Mutating a minibinder against the RNA-binding protein YhbY

Target, the ribosome assembly RNA-binding protein YhbY from Bacillota: MMLTKKEKNQLKKAATNLKPVVLIGKDGITQNVIQSIQQVIKKQELIKISILKTYSGLEKEELAELLASVTSSEVVFIIGRTIILYKKNKEINAYGTN

Starting binder, 84 residues: SVQEEIFWKIPPFLIRLLRKGKAASGEERERLARQAKYANDLLYSINPENEAAQEGKEVMESGKSAEEIIDEALKILEEAEANR

The two are predicted to dock like this:
């Protein structure tokens, strides 16, 4: 899946008021964390992930790329200690992407 | 299985990370080698029986230079992908 620049901008705006659905802390990335993201993104399509200060591991750019890879999602944008991921669910398509 | 699906999505990411490290130098190379270790630890944790993950863990923990770690880890992972 490949988002257009227009779609990314719309998703960035929509993500502003989202609350984080997944927190990544000192235990880092585990299979359980990955599975939680997979389950939640399937229903919500656009999610915010928060990186707690207790996390030490992958830096945020590499972390976002890994999470997108293992969840088959796309990085919409990264700001501060938050990562926004998007994965279209064709049955839902709440954000109207192609 | 779900575990196998997650496992095999990591090597392409790890290869890209190591290739960035190979093209880098100095502190950036050191940083990317440490990033690769975190990714290989995840790979190993999902399937400790996988030979490439075991070999990668051994390389990451060897005490070798970042340059040597990157070169050896790339060889392990590219071979594993080619043989999958």
């Amino acid at each position: 899946m490949m988002l257009t620049k227009k779609e990314k901008n719309q998703l960035k705006k929509a993500a502003t008021n989202l609350k984080p659905v997944v927190l990544i802390g000192k235990d880092g990335i585990t299979q359980n964390v990955i599975q939680s993201i997979q389950q939640v993104i399937k229903k919500q399509e656009l999610i915010k992930i928060s990186i707690l200060k207790t996390y030490s591991g992958l830096e945020k750019e590499e972390l976002a790329e890994l999470l997108a890879s293992v969840t088959s999602s796309e990085v919409v944008f990264i700001i501060g200690r938050t990562i926004i991921l998007y994965k279209k669910n064709k049955e839902i398509n709440a954000y109207g992407t192609n | 299985s779900v575990q196998e699906e997650i496992f095999w999505k990591i090597p392409p990411f790890l290869i890209r990370l190591l290739r960035k490290g190979k093209a880098a130098s100095g502190e950036e190379r050191e940083r990317l080698a440490r990033q690769a270790k975190y990714a290989n630890d995840l790979l190993y944790s999902i399937n400790p029986e996988n030979e490439a993950a075991q070999e990668g863990k051994e390389v990451m923990e060897s005490g070798k230079s970042a340059e040597e770690i990157i070169d050896e880890a790339l060889k392990i992972l590219e071979e594993a992908e080619a043989n999958r």

The site on the target combines hydrophobic residues (I29, I34, L58, L66, V70) with an acidic patch (E59, E62, E65). The binder meets it with helix 1, which includes positions 2 to 20, and helix 2, which includes positions 27 to 46. All structures and outcomes here are computed predictions, untested by experiment. Every mutation is in the binder and is made on the reference, the best design so far, initially the starting sequence.

The first design changes R to N at position 16 and L to F at position 17. R16 forms a salt bridge with target E65, and L17 grazes target E62. The design ranks far lower. The binder shifts, N16 only brushes E62, and F17 rests on target L58. Losing the charge pair probably contributes, though the two effects cannot be separated.

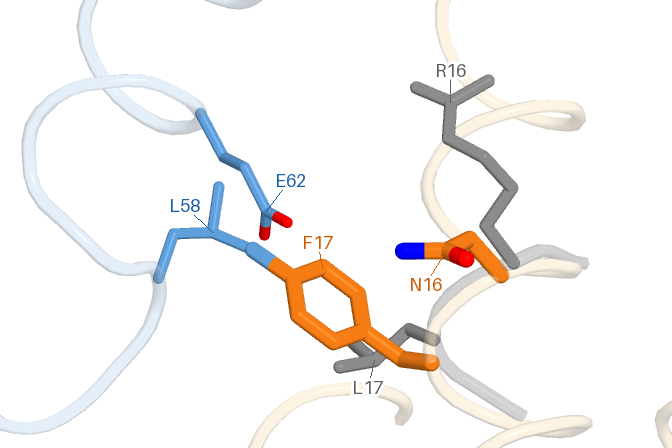
R to N at position 16 and L to F at position 17 near target L58 and E62, with old side chains gray, new ones orange and target residues blue. In every panel, a dashed line is a polar contact in that particular model; the description keeps to bonds found in a majority of the models.

Next is F to L at position 13, where the ring lies against target E62, E65 and L66. This is predicted to weaken binding greatly. L13 reaches the same residues, but the binder sits differently, suggesting that the broad ring helps set its orientation.

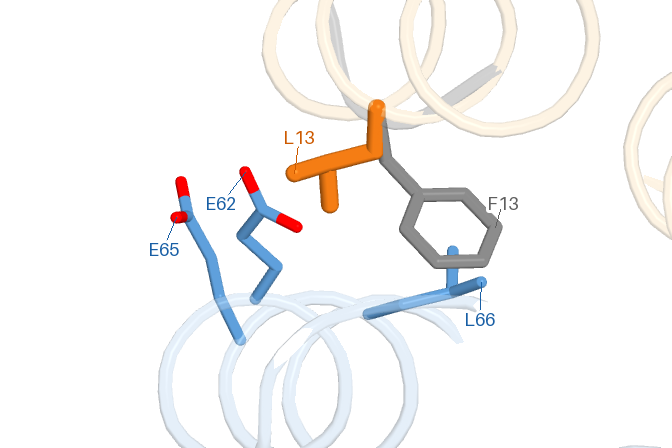
F to L at position 13, with target E62, E65 and L66.

I to V at position 6 comes with K to E at position 20. I6 touches target I34, and K20 pairs with target E65. The pair ranks lower. V6 keeps I34 and adds target V70, while E20 lies near target E62. Trading attraction for repulsion is a plausible cause.

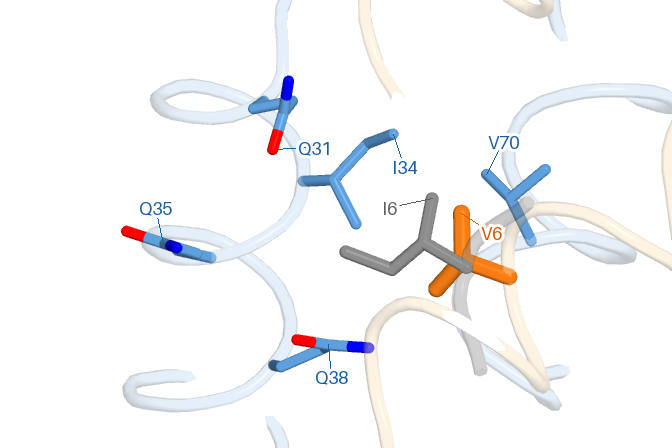
I to V at position 6, with target I34 and V70 among its neighbors.

R to M at position 31 replaces a side chain that forms salt bridges with target E59 and E62. Predicted binding is much weaker. The binder shifts, leaving M31 in faint contact with target K26, T54 and S56. The charge may anchor helix 2 at the acidic patch.

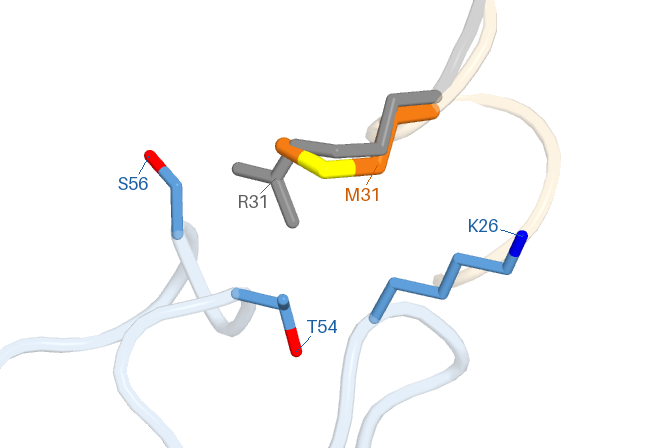
R to M at position 31, with target K26, T54 and S56.

Another design combines R to N at position 31 with Y to F at position 38. R31 pairs with the two glutamates, and Y38 lies along target S56, G57 and L58. It ranks far lower. In a different binding arrangement, N31 skims target K26 and D27, and F38 meets target I29, T30, Q31 and I34. The lost salt bridges could suffice, so the value of the tyrosine hydroxyl stays unclear.

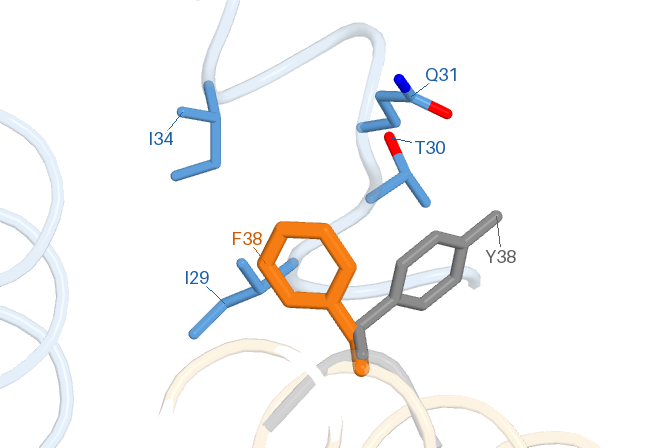
Y to F at position 38, with target I29, T30, Q31 and I34.

R to V at position 31 puts a short, branched residue in place of the partner of target E59 and E62. This ranks lower. The binder docks differently, with V31 just reaching target K26 and S56, again consistent with arginine as an anchor.

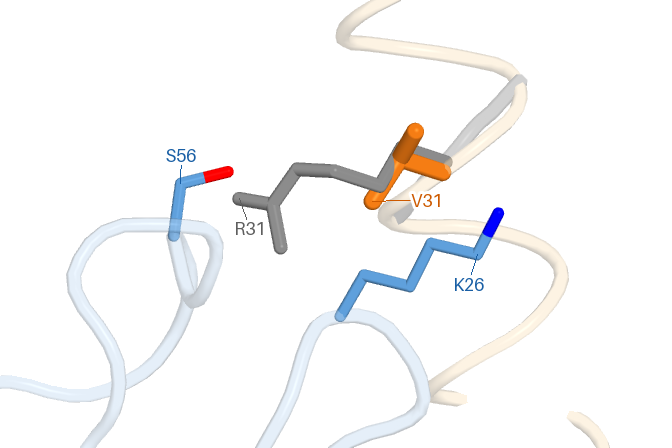
R to V at position 31, with target K26 and S56.

R to F at position 31 exchanges the same salt-bridging arginine for a ring. The mutation is predicted to weaken binding. The binder stays in place and F31 leans on target E59, so packing alone apparently cannot replace the charge.

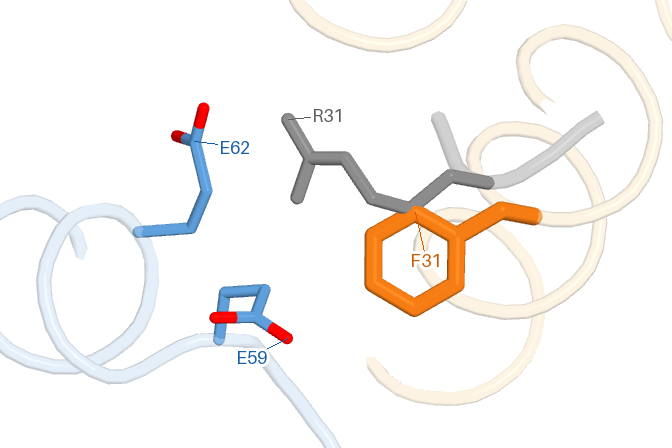
R to F at position 31, with target E59 and E62.

K to G at position 9 removes a side chain that touches target V70 and hydrogen bonds to target S72. The rank is about unchanged, and the reference stays. The backbone hydrogen bond to target S69 survives, and binder Y38 gains contact with target I29. The lysine side chain seems dispensable here, or its loss is offset.

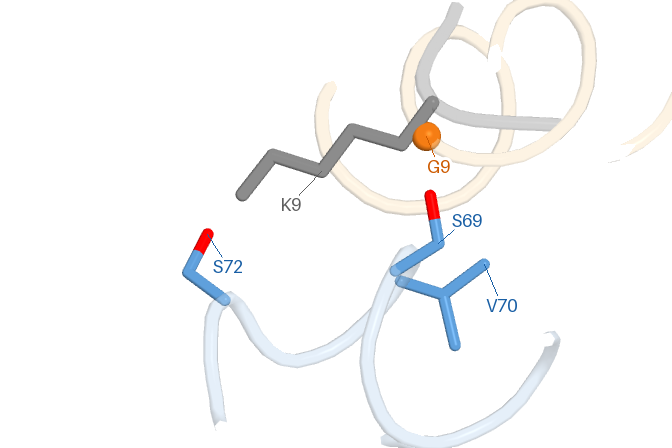
K to G at position 9, with target S69, V70 and S72.

Y to K at position 38 is paired with I to R at position 46. Y38 covers target S56 to L58, while I46 hardly reaches target Q31. The result ranks far lower. The binder shifts and R46 settles against Q31, but K38 finds no lasting partner. Lost ring packing is a likely cost.

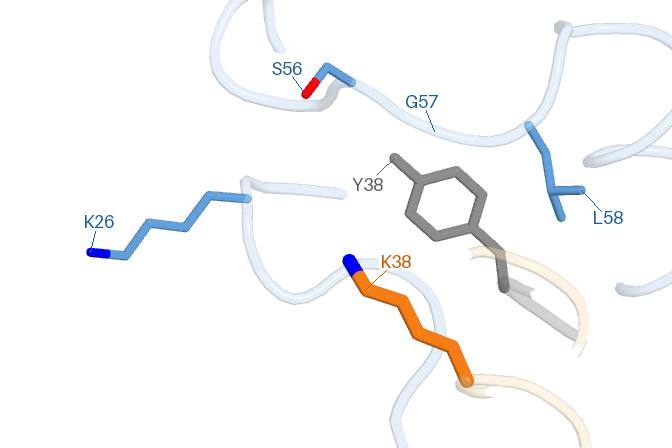
Y to K at position 38, with target K26, S56, G57 and L58.

R to I at position 16 changes a residue paired with target E65. Binding is predicted to weaken. I16 makes no stable target contact, which suggests that this salt bridge matters in its own right.

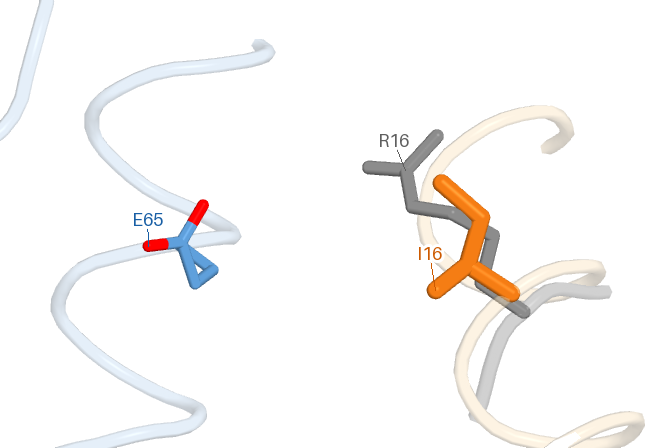
R to I at position 16, with target E65.

Q to F at position 35 replaces a glutamine that touches target L58 and E59 and hydrogen bonds to the E59 backbone. The design ranks higher and becomes the reference. F35 lies against target L58, E62, E65 and L66. Covering the two leucines probably repays the lost hydrogen bond.

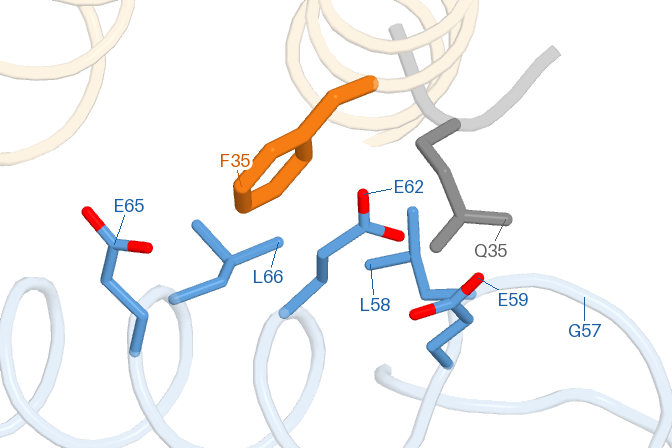
Q to F at position 35, with target L58, E59, E62, E65 and L66.

F to I at position 13 comes with F to H at position 35. F13 now touches target E65, L66 and S69, and F35 spans target L58, E62, E65 and L66. Together they are predicted to weaken binding sharply. The binder shifts, I13 keeps only L66, and H35 meets target G57 and L58, hydrogen bonding to the G57 backbone. Both mutations plausibly reduce hydrophobic cover.

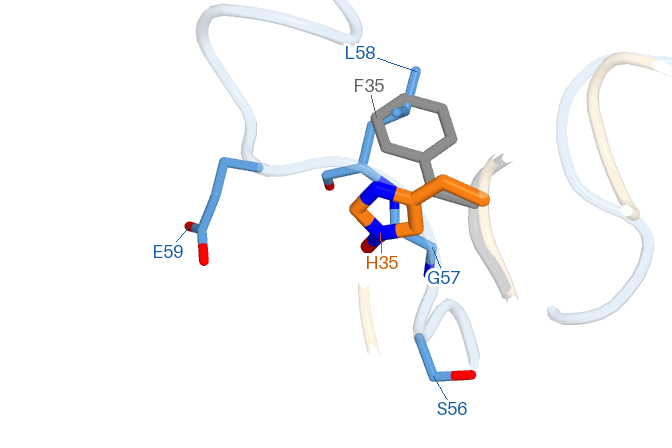
F to H at position 35, with target S56, G57, L58 and E59.

I to V at position 46 shortens a residue now resting on target Q31. It ranks about level with the reference and is not kept. V46 holds that contact despite a shift of the binder, so the extra methyl group seems to matter little.

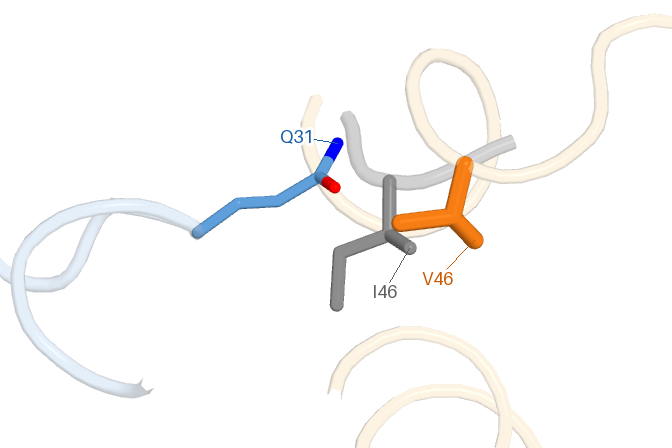
I to V at position 46, with target Q31.

The next design has K to T at position 9 and R to Y at position 31. K9 contacts target V70 and S72, and R31 forms a salt bridge with target E62. It ranks far lower. T9 makes a backbone hydrogen bond to target S69, while Y31 touches target E59 and hydrogen bonds to E62. A neutral hydrogen bond may be a poor substitute for the charge pair, though T9 could share the blame.

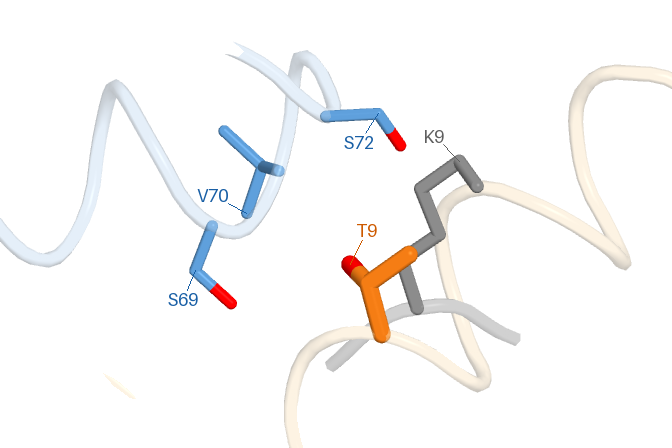
K to T at position 9, with target S69, V70 and S72.

I to L at position 10 is combined with E to A at position 27. Binder I10 only grazes target V70, and binder E27 has no persistent target contact. The pair is predicted to strengthen binding, and both mutations enter the reference. L10 reaches target L66, and a shift brings binder V2 onto target Q31 and I34, and binder E5 onto V70. A27 stays out of contact. Leucine may fit better, and less negative charge may suit the acidic site, but neither effect is isolated.

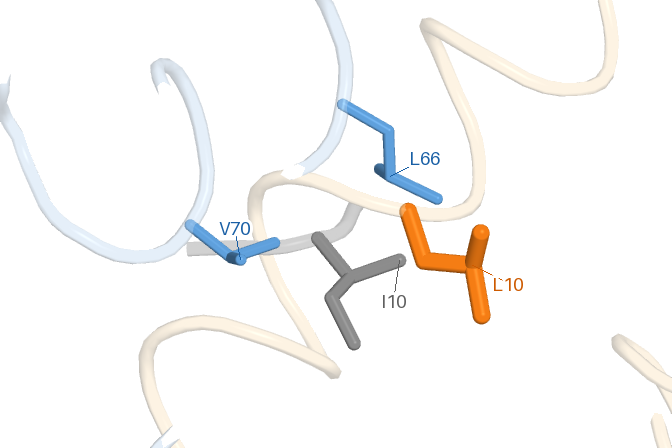
I to L at position 10, with target L66 and V70.

K to Q at position 9 accompanies F to W at position 13. K9 touches target S69 and V70 and hydrogen bonds to the S69 backbone, while F13 contacts target L58, E62, E65 and L66. This design ranks far lower. Q9 scarcely meets the target, W13 sits on target E65, L66 and S69, and binder L10 and R16 lose their L66 contact and E65 salt bridge. The larger ring may push helix 1 out of place.

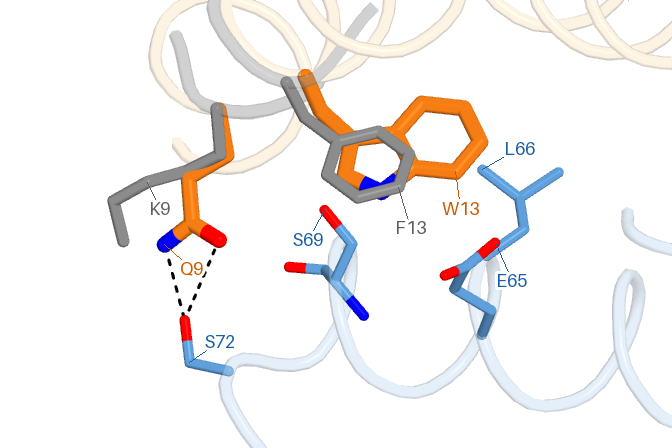
K to Q at position 9 and F to W at position 13, with target E65, L66, S69 and S72.

V to Q at position 2 alters a residue nestled among target Q31, I34 and Q35. Predicted binding weakens greatly. Q2 retains only target Q35, suggesting that a compact nonpolar side chain fits beside I34 better than a long polar one.

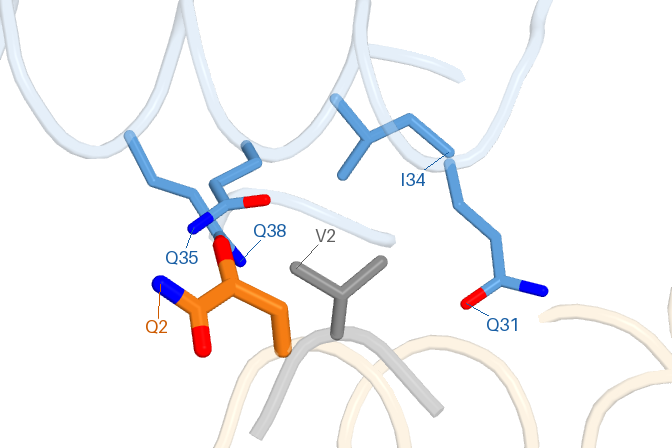
V to Q at position 2, with target Q31, I34, Q35 and Q38.

F to L at position 35 replaces a ring that, in this reference, rests on target L58. The design ranks far lower. L35 still touches L58 and adds target E62, so its own contacts do not explain the drop. Binder K9 loses its hydrogen bond to target S69 and its contact with target V70, hinting at a wider effect of the ring's shape.

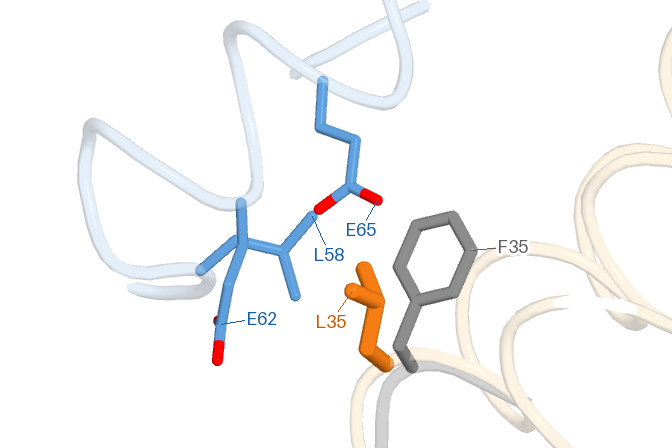
F to L at position 35, with target L58, E62 and E65.

E to S at position 28 is made with R to L at position 31. E28 sits near the like charges of target E59 and E62, while R31 forms salt bridges with both and hydrogen bonds to the target G57 backbone. The pair is predicted to weaken binding greatly. S28 has no lasting contact, and L31 only brushes G57. Any relief from repulsion appears outweighed by losing the arginine.

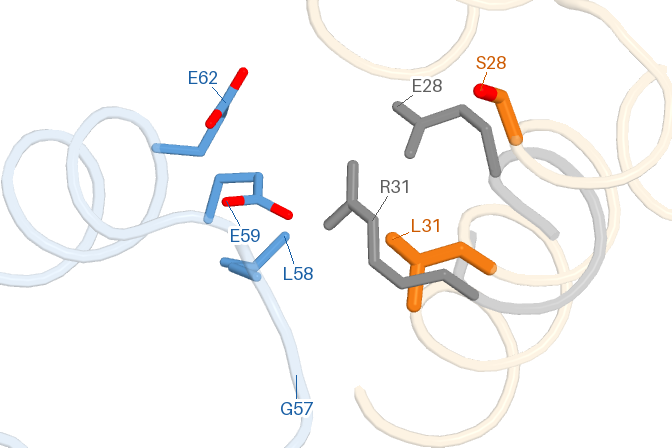
E to S at position 28 and R to L at position 31, with target G57, L58, E59 and E62.

The best design carries I to L at position 10, E to A at position 27 and Q to F at position 35. It ranks far higher than the start, and its interface is predicted with confidence.

Final binder: SVQEEIFWKLPPFLIRLLRKGKAASGAERERLARFAKYANDLLYSINPENEAAQEGKEVMESGKSAEEIIDEALKILEEAEANR

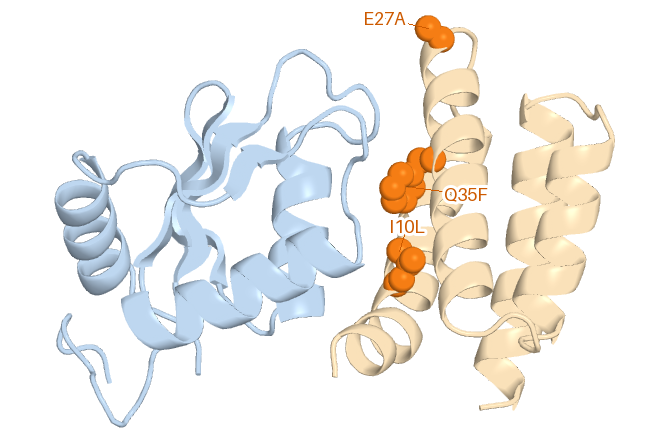
The final complex, with the target pale blue, the binder pale orange and side chains that differ from the start as orange spheres.

Against this target, the predictions favor a hydrophobic center flanked by positive charge. Phenylalanines at binder positions 13 and 35 together cover target L58 and L66. Leucine at position 10 adds contact with L66, though its benefit is seen only alongside alanine at 27. Arginine at 31 pairs with target E59 and E62, and arginine at 16 with target E65. Valine at 2 suits the surface around target I34. Tyrosine at 38, which ends up hydrogen bonding to the backbone of target D27 and I29, looks worth keeping, although it is changed only in double mutants.

The predictions tolerate glycine at binder position 9 and valine at 46 in the designs where they are tried. They disfavor leucine in place of either phenylalanine, neutral residues at 16 or 31, and glutamine at 2. With less certainty, because other mutations accompany them, they also argue against isoleucine or tryptophan at 13, histidine at 35, and new negative charge facing the acidic patch.